# Reading a nanobody interface with mycoredoxin

The starting design is a nanobody (VHH) modelled against bacterial mycoredoxin, with all three CDR loops touching the target. Every structure and binding effect described here is inferred by computation, not observed in an experiment.

Target sequence: MIKMYTTSWCPDCVAAKTALKKKGLEFEEIDIEQTEGAAEYVMSVNGGRRSVPTLVYQGDAVSLSNFSRAKLDAYLEKHGLQGA

Starting design: EVQLQASGGGLVQAGGSLRLSCAASGSLSHGYEMAWYRQSPGKERELVAKSSMYSTTYADSVKGRFTISNDAAKNTVDLQMNSLKPEDTAVYYCNAKYLALRGGGYDIEDVWGQGTQVTVSS

Modelled complex:
Amino acid sequence: MIKMYTTSWCPDCVAAKTALKKKGLEFEEIDIEQTEGAAEYVMSVNGGRRSVPTLVYQGDAVSLSNFSRAKLDAYLEKHGLQGA
Amino acid sequence: EVQLQASGGGLVQAGGSLRLSCAASGSLSHGYEMAWYRQSPGKERELVAKSSMYSTTYADSVKGRFTISNDAAKNTVDLQMNSLKPEDTAVYYCNAKYLALRGGGYDIEDVWGQGTQVTVSS
């Protein structure tokens, strides 16, 4: 299912979670400060940055930092995850 | 880049109070978490309290005695320490994690202030 790598204090993470919940999409939240290896993984897929939120679905990782609904919608459409 | 300046440490009798203050230089407007940690000789640094706009967390050993307060307008985080015990003796460190824009997206910066000594005598 969708994985979302987050921190608890990140406003973009809160916005992304809220948007997924409003669309009725389930996701696994992984706090990079609480899960061993998670921050390193996020860095490996974001050019060395701990860029949050980062979504992963079927091996496709994307950062939604500087969040917008357009960024989320493009990712979801790419993977056929919404009825849009 | 954010820099942190900690102050307010000192010597106090058991049962007394101290207030630590941490001033941040720079902007924290894009999301941040402020924390106090402490380290006693021969032990690892441990979390005392942390605060963000979404939550506040205390170590069990200080819960009910210490209060963290965050003033974003003044860029400060204070730690009010009441009912101090000899086991609270440590060097206390202020920490900030904050979001900084780096090229294609935000990154997390993690910065530390210099320590301030708190000594609680019996």
């Amino acid at each position: 299912m969708i994985k979302m790598y987050t921190t608890s204090w990140c406003p973009d993470c809160v916005a992304a979670k809220t948007a997924l919940k409003k669309k009725g999409l389930e996701f696994e939240e992984i706090d990079i400060e609480q899960t061993e290896g998670a921050a390193e993984y996020v860095m490996s897929v974001n050019g060395g940055r701990r860029s949050v939120p980062t979504l992963v679905y079927q091996g496709d990782a994307v950062s939604l930092s500087n969040f917008s609904r357009a960024k989320l919608d493009a990712y979801l459409e790419k993977h056929g995850l919404q009825g849009a | 880049e954010v820099q942190l300046q900690a102050s307010g440490g000192g010597l106090v009798q058991a049962g007394g109070s101290l207030r630590l203050s941490c001033a941040a230089s720079g902007s924290l407007s894009h999301g941040y978490e402020m924390a106090w940690y402490r380290q006693s000789p021969g032990k690892e640094r441990e979390l005392v309290a942390k605060s963000s706009m979404y939550s506040t967390t205390y170590a069990d050993s200080v819960k009910g005695r210490f209060t963290i307060s965050n003033d974003a307008a003044k860029n400060t985080v204070d730690l009010q320490m009441n009912s101090l015990k000899p086991e609270d003796t440590a060097v206390y460190y202020c920490n900030a994690k904050y979001l900084a824009l780096r090229g294609g997206g935000y990154d997390i910066e993690d910065v530390w202030g210099q320590g301030t000594q708190v000594t609680v005598s019996s």

Residues are numbered sequentially along each chain, without an antibody numbering scheme. The binder's E33 (CDR1), S52 and Y54 (CDR2), and K97, L99 and I108 (CDR3) gather around target W9. Binder residues 106 to 108 run along target R49, R50, S51, S65 and N66. The target has its own E33, which forms a salt bridge with binder K97 and lies near the like-charged binder E33.

Each mutant is built on and compared with the working design, the best one so far.

## 1. What does E33L/S55G/G105L do to the starting design?

It is predicted to strengthen binding. In CDR3, G105 only grazed target R49 and S65, whereas leucine rests against R49 and S63. In CDR1, L33 keeps the contact with target W9 and removes a negative charge near target E33. CDR2 position 55 has no steady contact either way. Added packing and reduced repulsion are both plausible causes, and all three substitutions enter the working design.

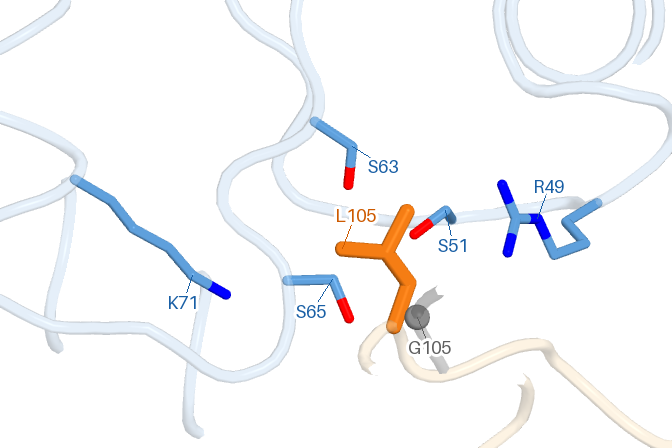
G105L, with the old side chain gray, the new one orange, and target R49, S51, S63, S65 and K71 blue. In every panel, a dashed line is a polar contact in that particular model; only those that persist from model to model count as bonds in the text.

## 2. How does H30Y/R102Y compare?

This mutant scores below the working design. In CDR1, Y30 keeps histidine's hydrogen bond to target D12 and adds packing against P11 and D12. In CDR3, position 102 retains its backbone hydrogen bond to target R49. Losses elsewhere may outweigh the gain: binder K97's salt bridge disappears, as does binder L105's contact with target S63.

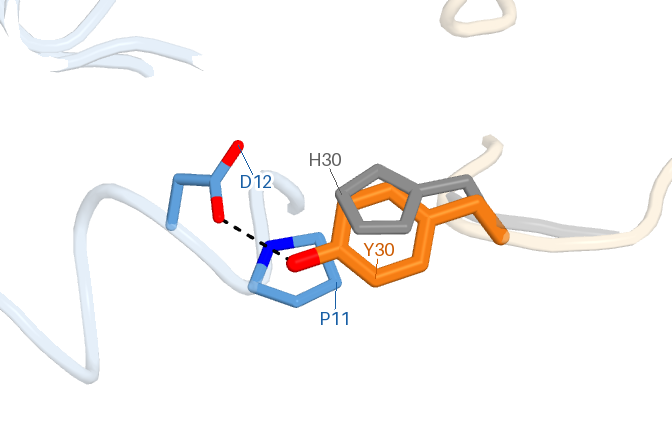
H30Y beside target P11 and D12.

## 3. What follows from S52V/Y54F/Y98S?

The complex is predicted to be greatly destabilized. In CDR2, Y54 touched target W9 and V14, but phenylalanine, lacking the hydroxyl, keeps only V14. Binder position 52 still meets W9, and CDR3 position 98 still only brushes it. The branched valine may crowd its neighbour away from the tryptophan, though no substitution is isolated.

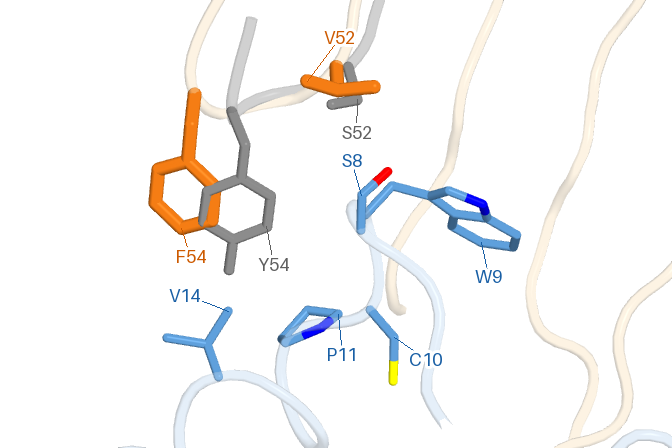
Y54F and S52V near target W9, P11 and V14.

## 4. What if L33E/L105G restores two starting residues?

The reversion is predicted to weaken binding. Glycine gives up leucine's packing against target R49 and S63, and binder R102 loses its backbone hydrogen bond to R49. Binder E33 still touches target W9 but again sits near target E33. Either change could contribute.

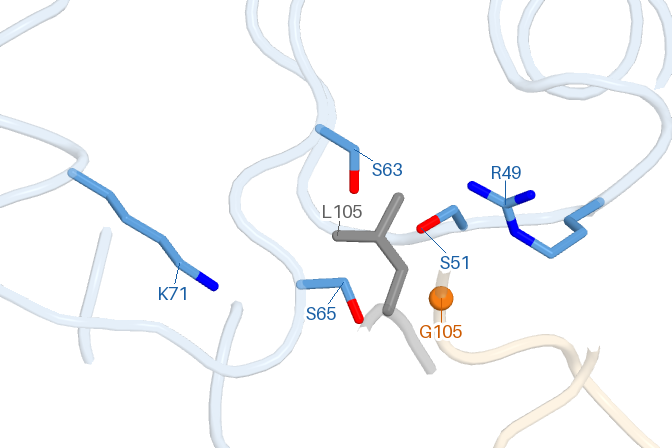
L105G near target R49, S63 and S65.

## 5. Does L33F/L105I help or hurt?

It hurts, scoring below the working design. Binder F33 meets target W9 as leucine did, and I105 adds target S51 and S65 to the existing R49 and S63 contacts. The contacts do not explain the decline, and touching more residues evidently need not mean a better fit.

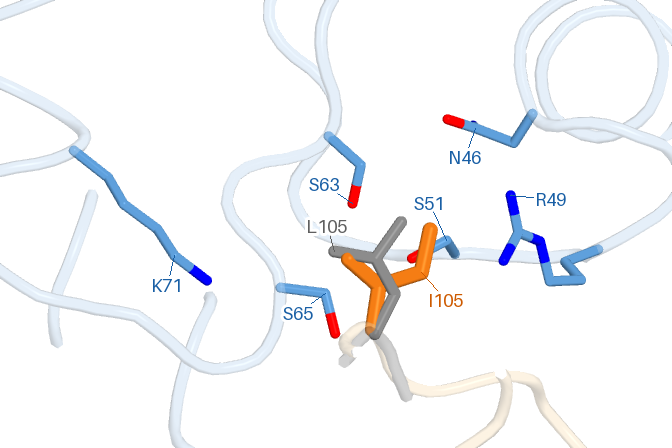
L105I among target R49, S51, S63 and S65.

## 6. What does L105G do alone?

By itself, it is predicted to destabilize the complex. Packing against target R49 and S63 shrinks to glancing contact with R49 and S65, and binder R102 again loses its backbone hydrogen bond. This isolates a benefit of leucine, which probably both covers target surface and restrains a loop that glycine leaves flexible. L105 stays.

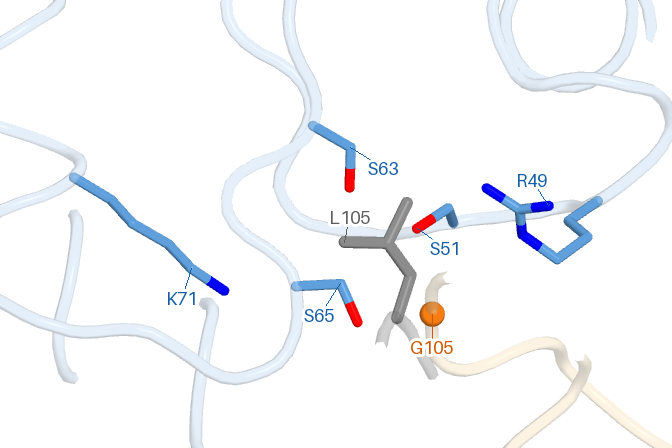
L105G with target R49, S51, S63, S65 and K71.

## 7. How does the CDR3 pair L99V/R102Y fare?

It scores far below the working design. Binder L99 lay against target W9 and C10, and the R102 backbone bonded to target R49. The mutant cannot be placed reliably, so its contacts are unknown. Valine may be too short to replace leucine, but R102Y could share the blame.

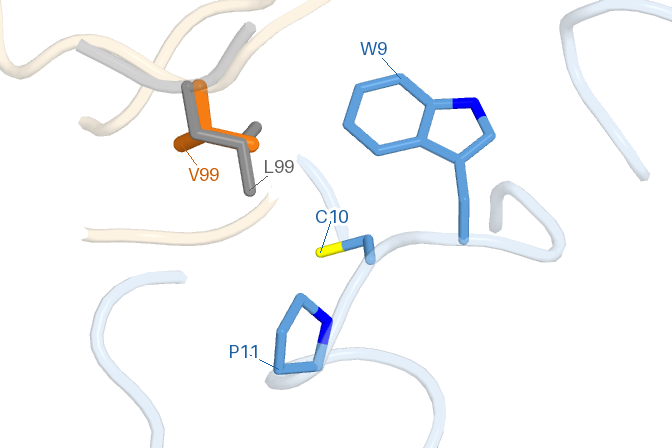
L99V near target W9, C10 and P11.

## 8. What is the effect of Y54K/L101M/I108Y?

Binding is predicted to weaken sharply. Binder K54 trades the aromatic contacts with target W9 and V14 for S8, while CDR3 position 101 stays at the fringe of target N66. Binder Y108 keeps isoleucine's partners, target W9 and R50, adds T7 and I32, and hydrogen-bonds to target E33 and the R50 backbone.

Meanwhile, binder K97 loses its salt bridge and D107 its bond to the R50 backbone. The missing ring at 54, the extra bulk at 108, or both may be responsible.

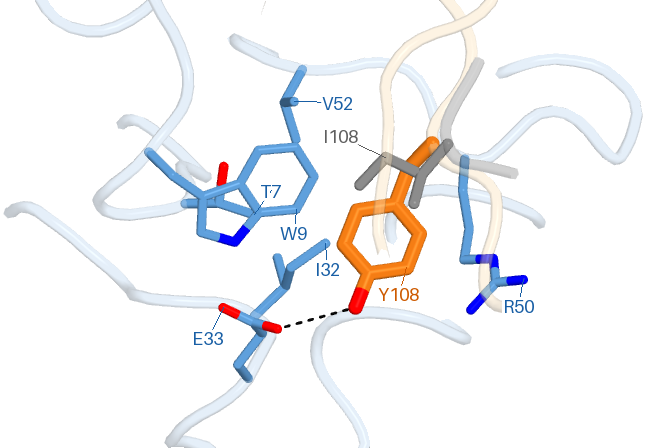
I108Y among target T7, W9, I32, E33 and R50.

## 9. Where does Y32R/M53F/D107V land?

It scores about level with the working design and is not carried forward. Binder positions 32 (CDR1) and 53 (CDR2) have little target contact before or after. In CDR3, V107 still leans on target R49 but cannot make aspartate's hydrogen bond to the R50 backbone. A new backbone bond between binder I108 and R50 may offset this and other losses, including K97's salt bridge.

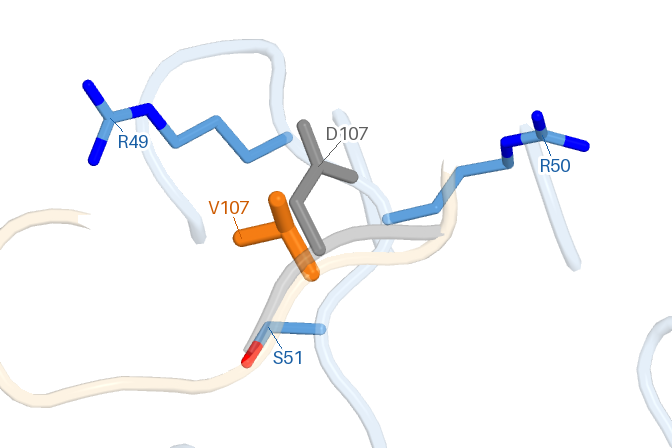
D107V beside target R49, R50 and S51.

## 10. What happens with K97V/Y106F in CDR3?

The pair is predicted to destabilize the complex severely, and no dependable binding geometry emerges. Binder K97 offered a hydrocarbon stem to target W9 and a positive charge to target E33, and valine has neither the reach nor the charge. Binder Y106 touched target N66 and made backbone bonds to S51 and S65, which phenylalanine could in principle keep. Chemistry points toward K97V, without proving it.

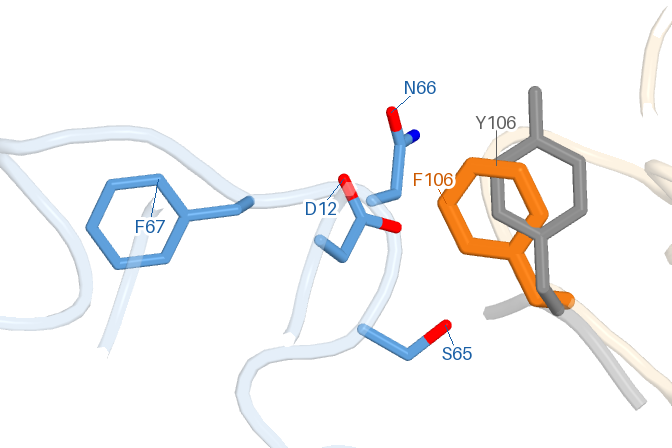
Y106F laid onto the earlier design's pose, near target D12, S65 and N66.

## 11. How does G31L/Y32D/D110Y perform?

This mutant scores far below the working design. Binder D32 (CDR1) and Y110 (CDR3) firm up faint contacts with target W9 and R50, respectively. However, L31 loses glycine's light touch on target W9 and P11, binder H30 loses its hydrogen bond to target D12, and binder L99 leaves target C10. Replacing glycine may distort CDR1.

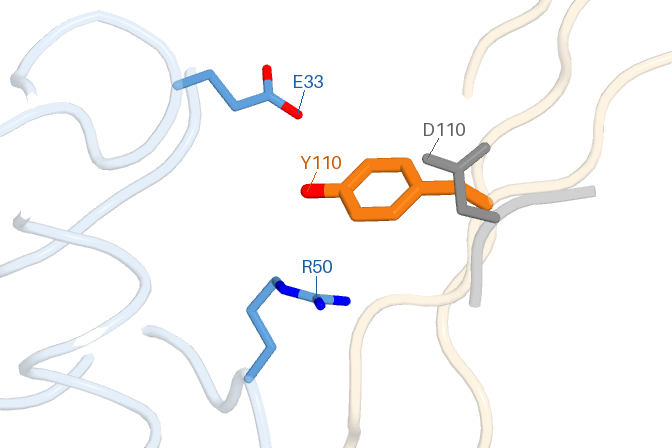
D110Y near target E33 and R50.

## 12. What about G31K/Y32N in CDR1?

Weaker binding is predicted. Binder K31 now rests on target P11, and N32, like tyrosine, hardly reaches target W9. Again binder H30 loses its bond to D12 and L99 its contact with C10, and K97's salt bridge also goes. The repeated losses suggest that the loop shape depends on glycine at 31, although position 32 changes in both mutants too.

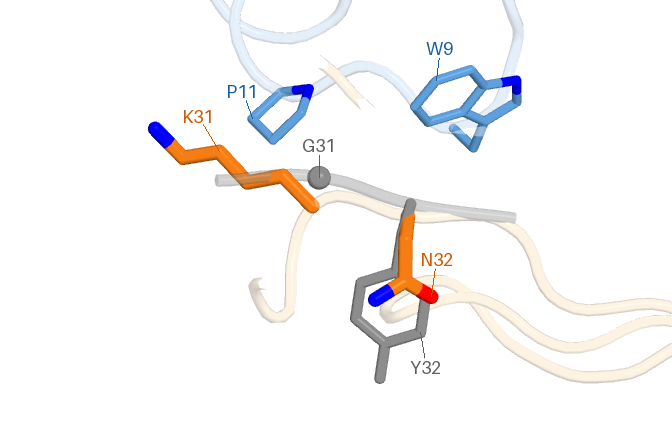
G31K and Y32N beside target W9 and P11.

## 13. Which way does L33Y/Y54F move the design?

It scores below the working design. Binder Y33 maintains contact with target W9, while F54 keeps W9 and V14 and extends to C10 and P11. Binder L99 loses target C10, so the rings may merely redistribute packing. The contacts offer no clear cause.

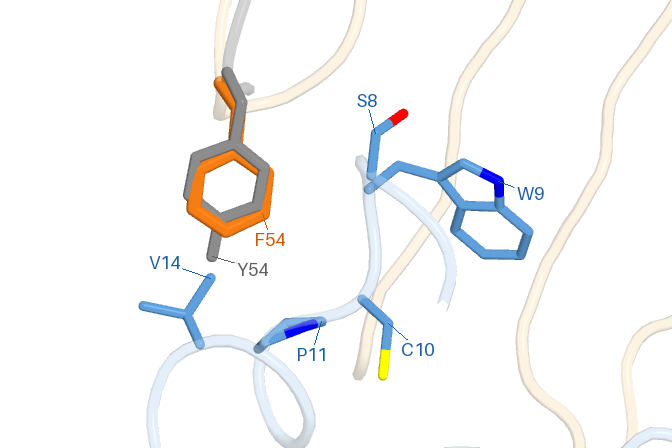
Y54F with target W9, C10, P11 and V14.

## 14. What results from L33E/Y106H?

This pair is predicted to stabilize the complex. In CDR3, H106 preserves tyrosine's backbone bonds to target S51 and S65 and its contact with N66, and adds a hydrogen bond to target D12. Histidine's ring NH is a natural donor for a carboxylate. Binder G104 gains a backbone bond to target K71, and D107 swaps its R50 bond for a salt bridge with target R49.

These gains apparently outweigh the loss of binder H30's bond to D12 and L105's contact with S63. Binder E33 still meets W9, and its renewed closeness to target E33 is tolerated. Both substitutions join the working design.

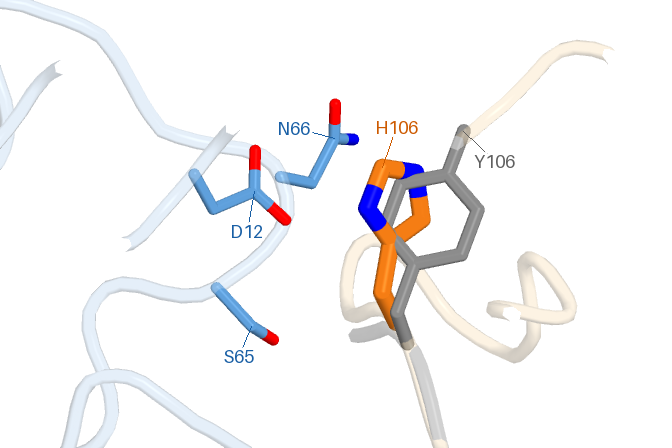
Y106H beside target D12, S65 and N66.

## 15. How does the design respond to E33L/Y54K/K97L?

Predicted binding weakens greatly, and the mutant's placement is too uncertain to assign contacts. All three original residues touched target W9, with Y54 also covering target P11 and V14 and K97 pairing with target E33. Since earlier working designs accommodate L33, losing the ring or the lysine is the likelier cause.

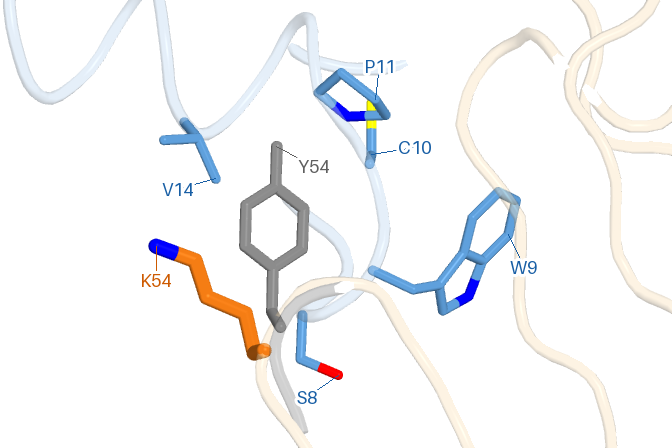
Y54K laid onto the earlier design's pose, near target W9, P11 and V14.

## 16. What does G31L/L101R bring?

A large destabilization is predicted, with no trustworthy model of the complex. Binder G31 only skimmed target W9 and P11, and L101 target N66, so those contacts explain little. A backbone role for glycine would fit every mutant at 31, though the new CDR3 charge may matter too.

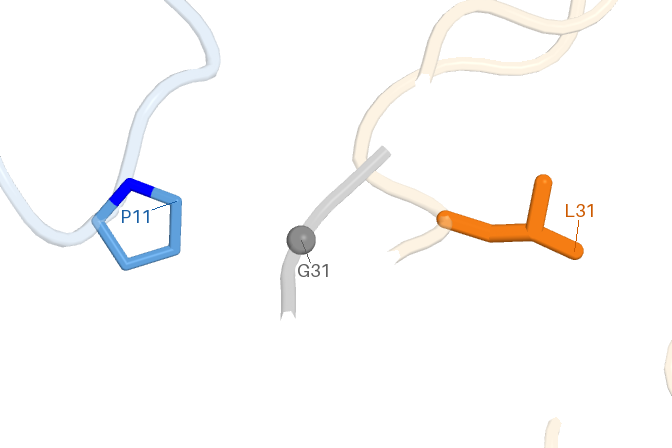
G31L laid onto the earlier design's pose, near target P11.

## 17. How do two CDR3 glutamines, H106Q/D107Q, compare?

They score far below the working design. Binder Q106 keeps the backbone bonds to target S51 and S65 but loses the D12 hydrogen bond and N66 packing. Neutral Q107 touches target R49 without a salt bridge, and binder G104 loses its bond to target K71. Polarity alone seems insufficient at this pair of positions.

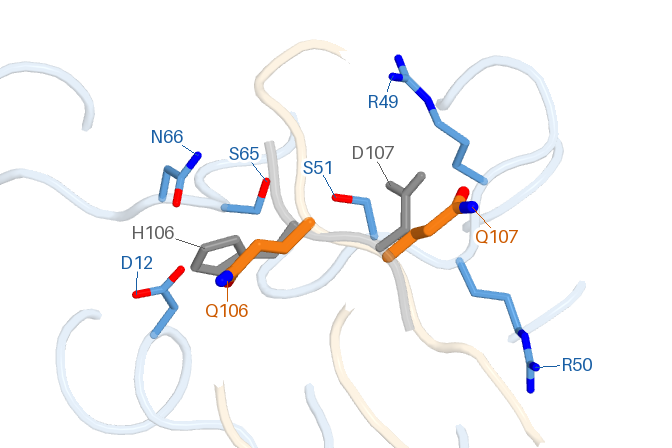
H106Q and D107Q near target D12, R49, S51, S65 and N66.

## 18. What is the outcome of S52E/Y98F?

The pair is predicted to weaken binding drastically, leaving the binder without a convincing position. In CDR2, the small S52 sat directly against target W9, while Y98 in CDR3 scarcely reached it. A longer, charged glutamate plausibly fits poorly there, though its effect is not separated from that of Y98F.

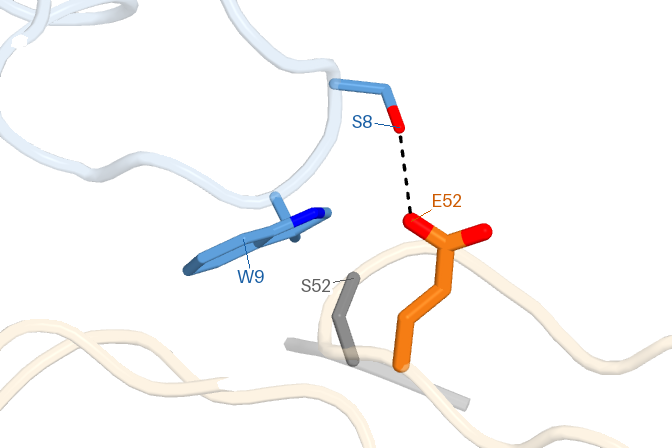
S52E beside target S8 and W9.

## 19. What does the single substitution D107Y do?

It is predicted to strengthen binding and is kept. This CDR3 tyrosine gives up the salt bridge but lies against both target R49 and S51. Aromatic rings pair well with arginine's flat guanidinium group, which may explain the gain. The improvement comes even though binder L105 loses contact with R49, and binder R102 loses its backbone bond to R49 and brings a like charge close to it.

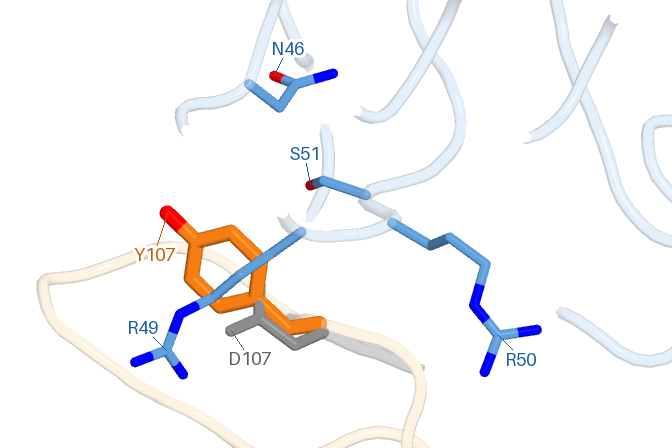
D107Y among target N46, R49, R50 and S51.

## What mycoredoxin asks of a binder

The best design overall is mutant 19, which carries S55G/G105L/Y106H/D107Y relative to the start. It scores far above the starting design, and its interface is predicted with confidence.

Final design: EVQLQASGGGLVQAGGSLRLSCAASGSLSHGYEMAWYRQSPGKERELVAKSSMYGTTYADSVKGRFTISNDAAKNTVDLQMNSLKPEDTAVYYCNAKYLALRGGLHYIEDVWGQGTQVTVSS

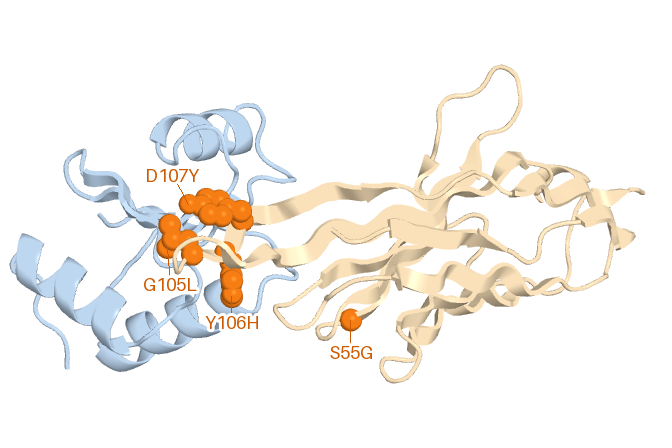
The final complex, with the target pale blue, the binder pale orange, and side chains that differ from the start as orange spheres.

The predictions favor a close-fitting enclosure for target W9. On the binder, that means a small serine at 52, tyrosine at 54, aliphatic L99 and I108, and a lysine at 97 that also pairs with target E33. Binder position 33 accommodates leucine or glutamate. These preferences are inferred from combined substitutions.

They also favor a CDR3 that follows the target's loops through backbone hydrogen bonds, with leucine at 105 against target S63, histidine at 106 bonded to target D12, and tyrosine at 107 against target R49 and S51. Only L105 and Y107 are supported by single substitutions.

The predictions discourage replacing binder G31, adding charge at 52 or 54, shortening 97 or 99, and placing rings at 33 or 108, although each is tested only alongside other changes. They give little reason to chase extra contacts at the expense of those already holding W9 and its neighbouring loops.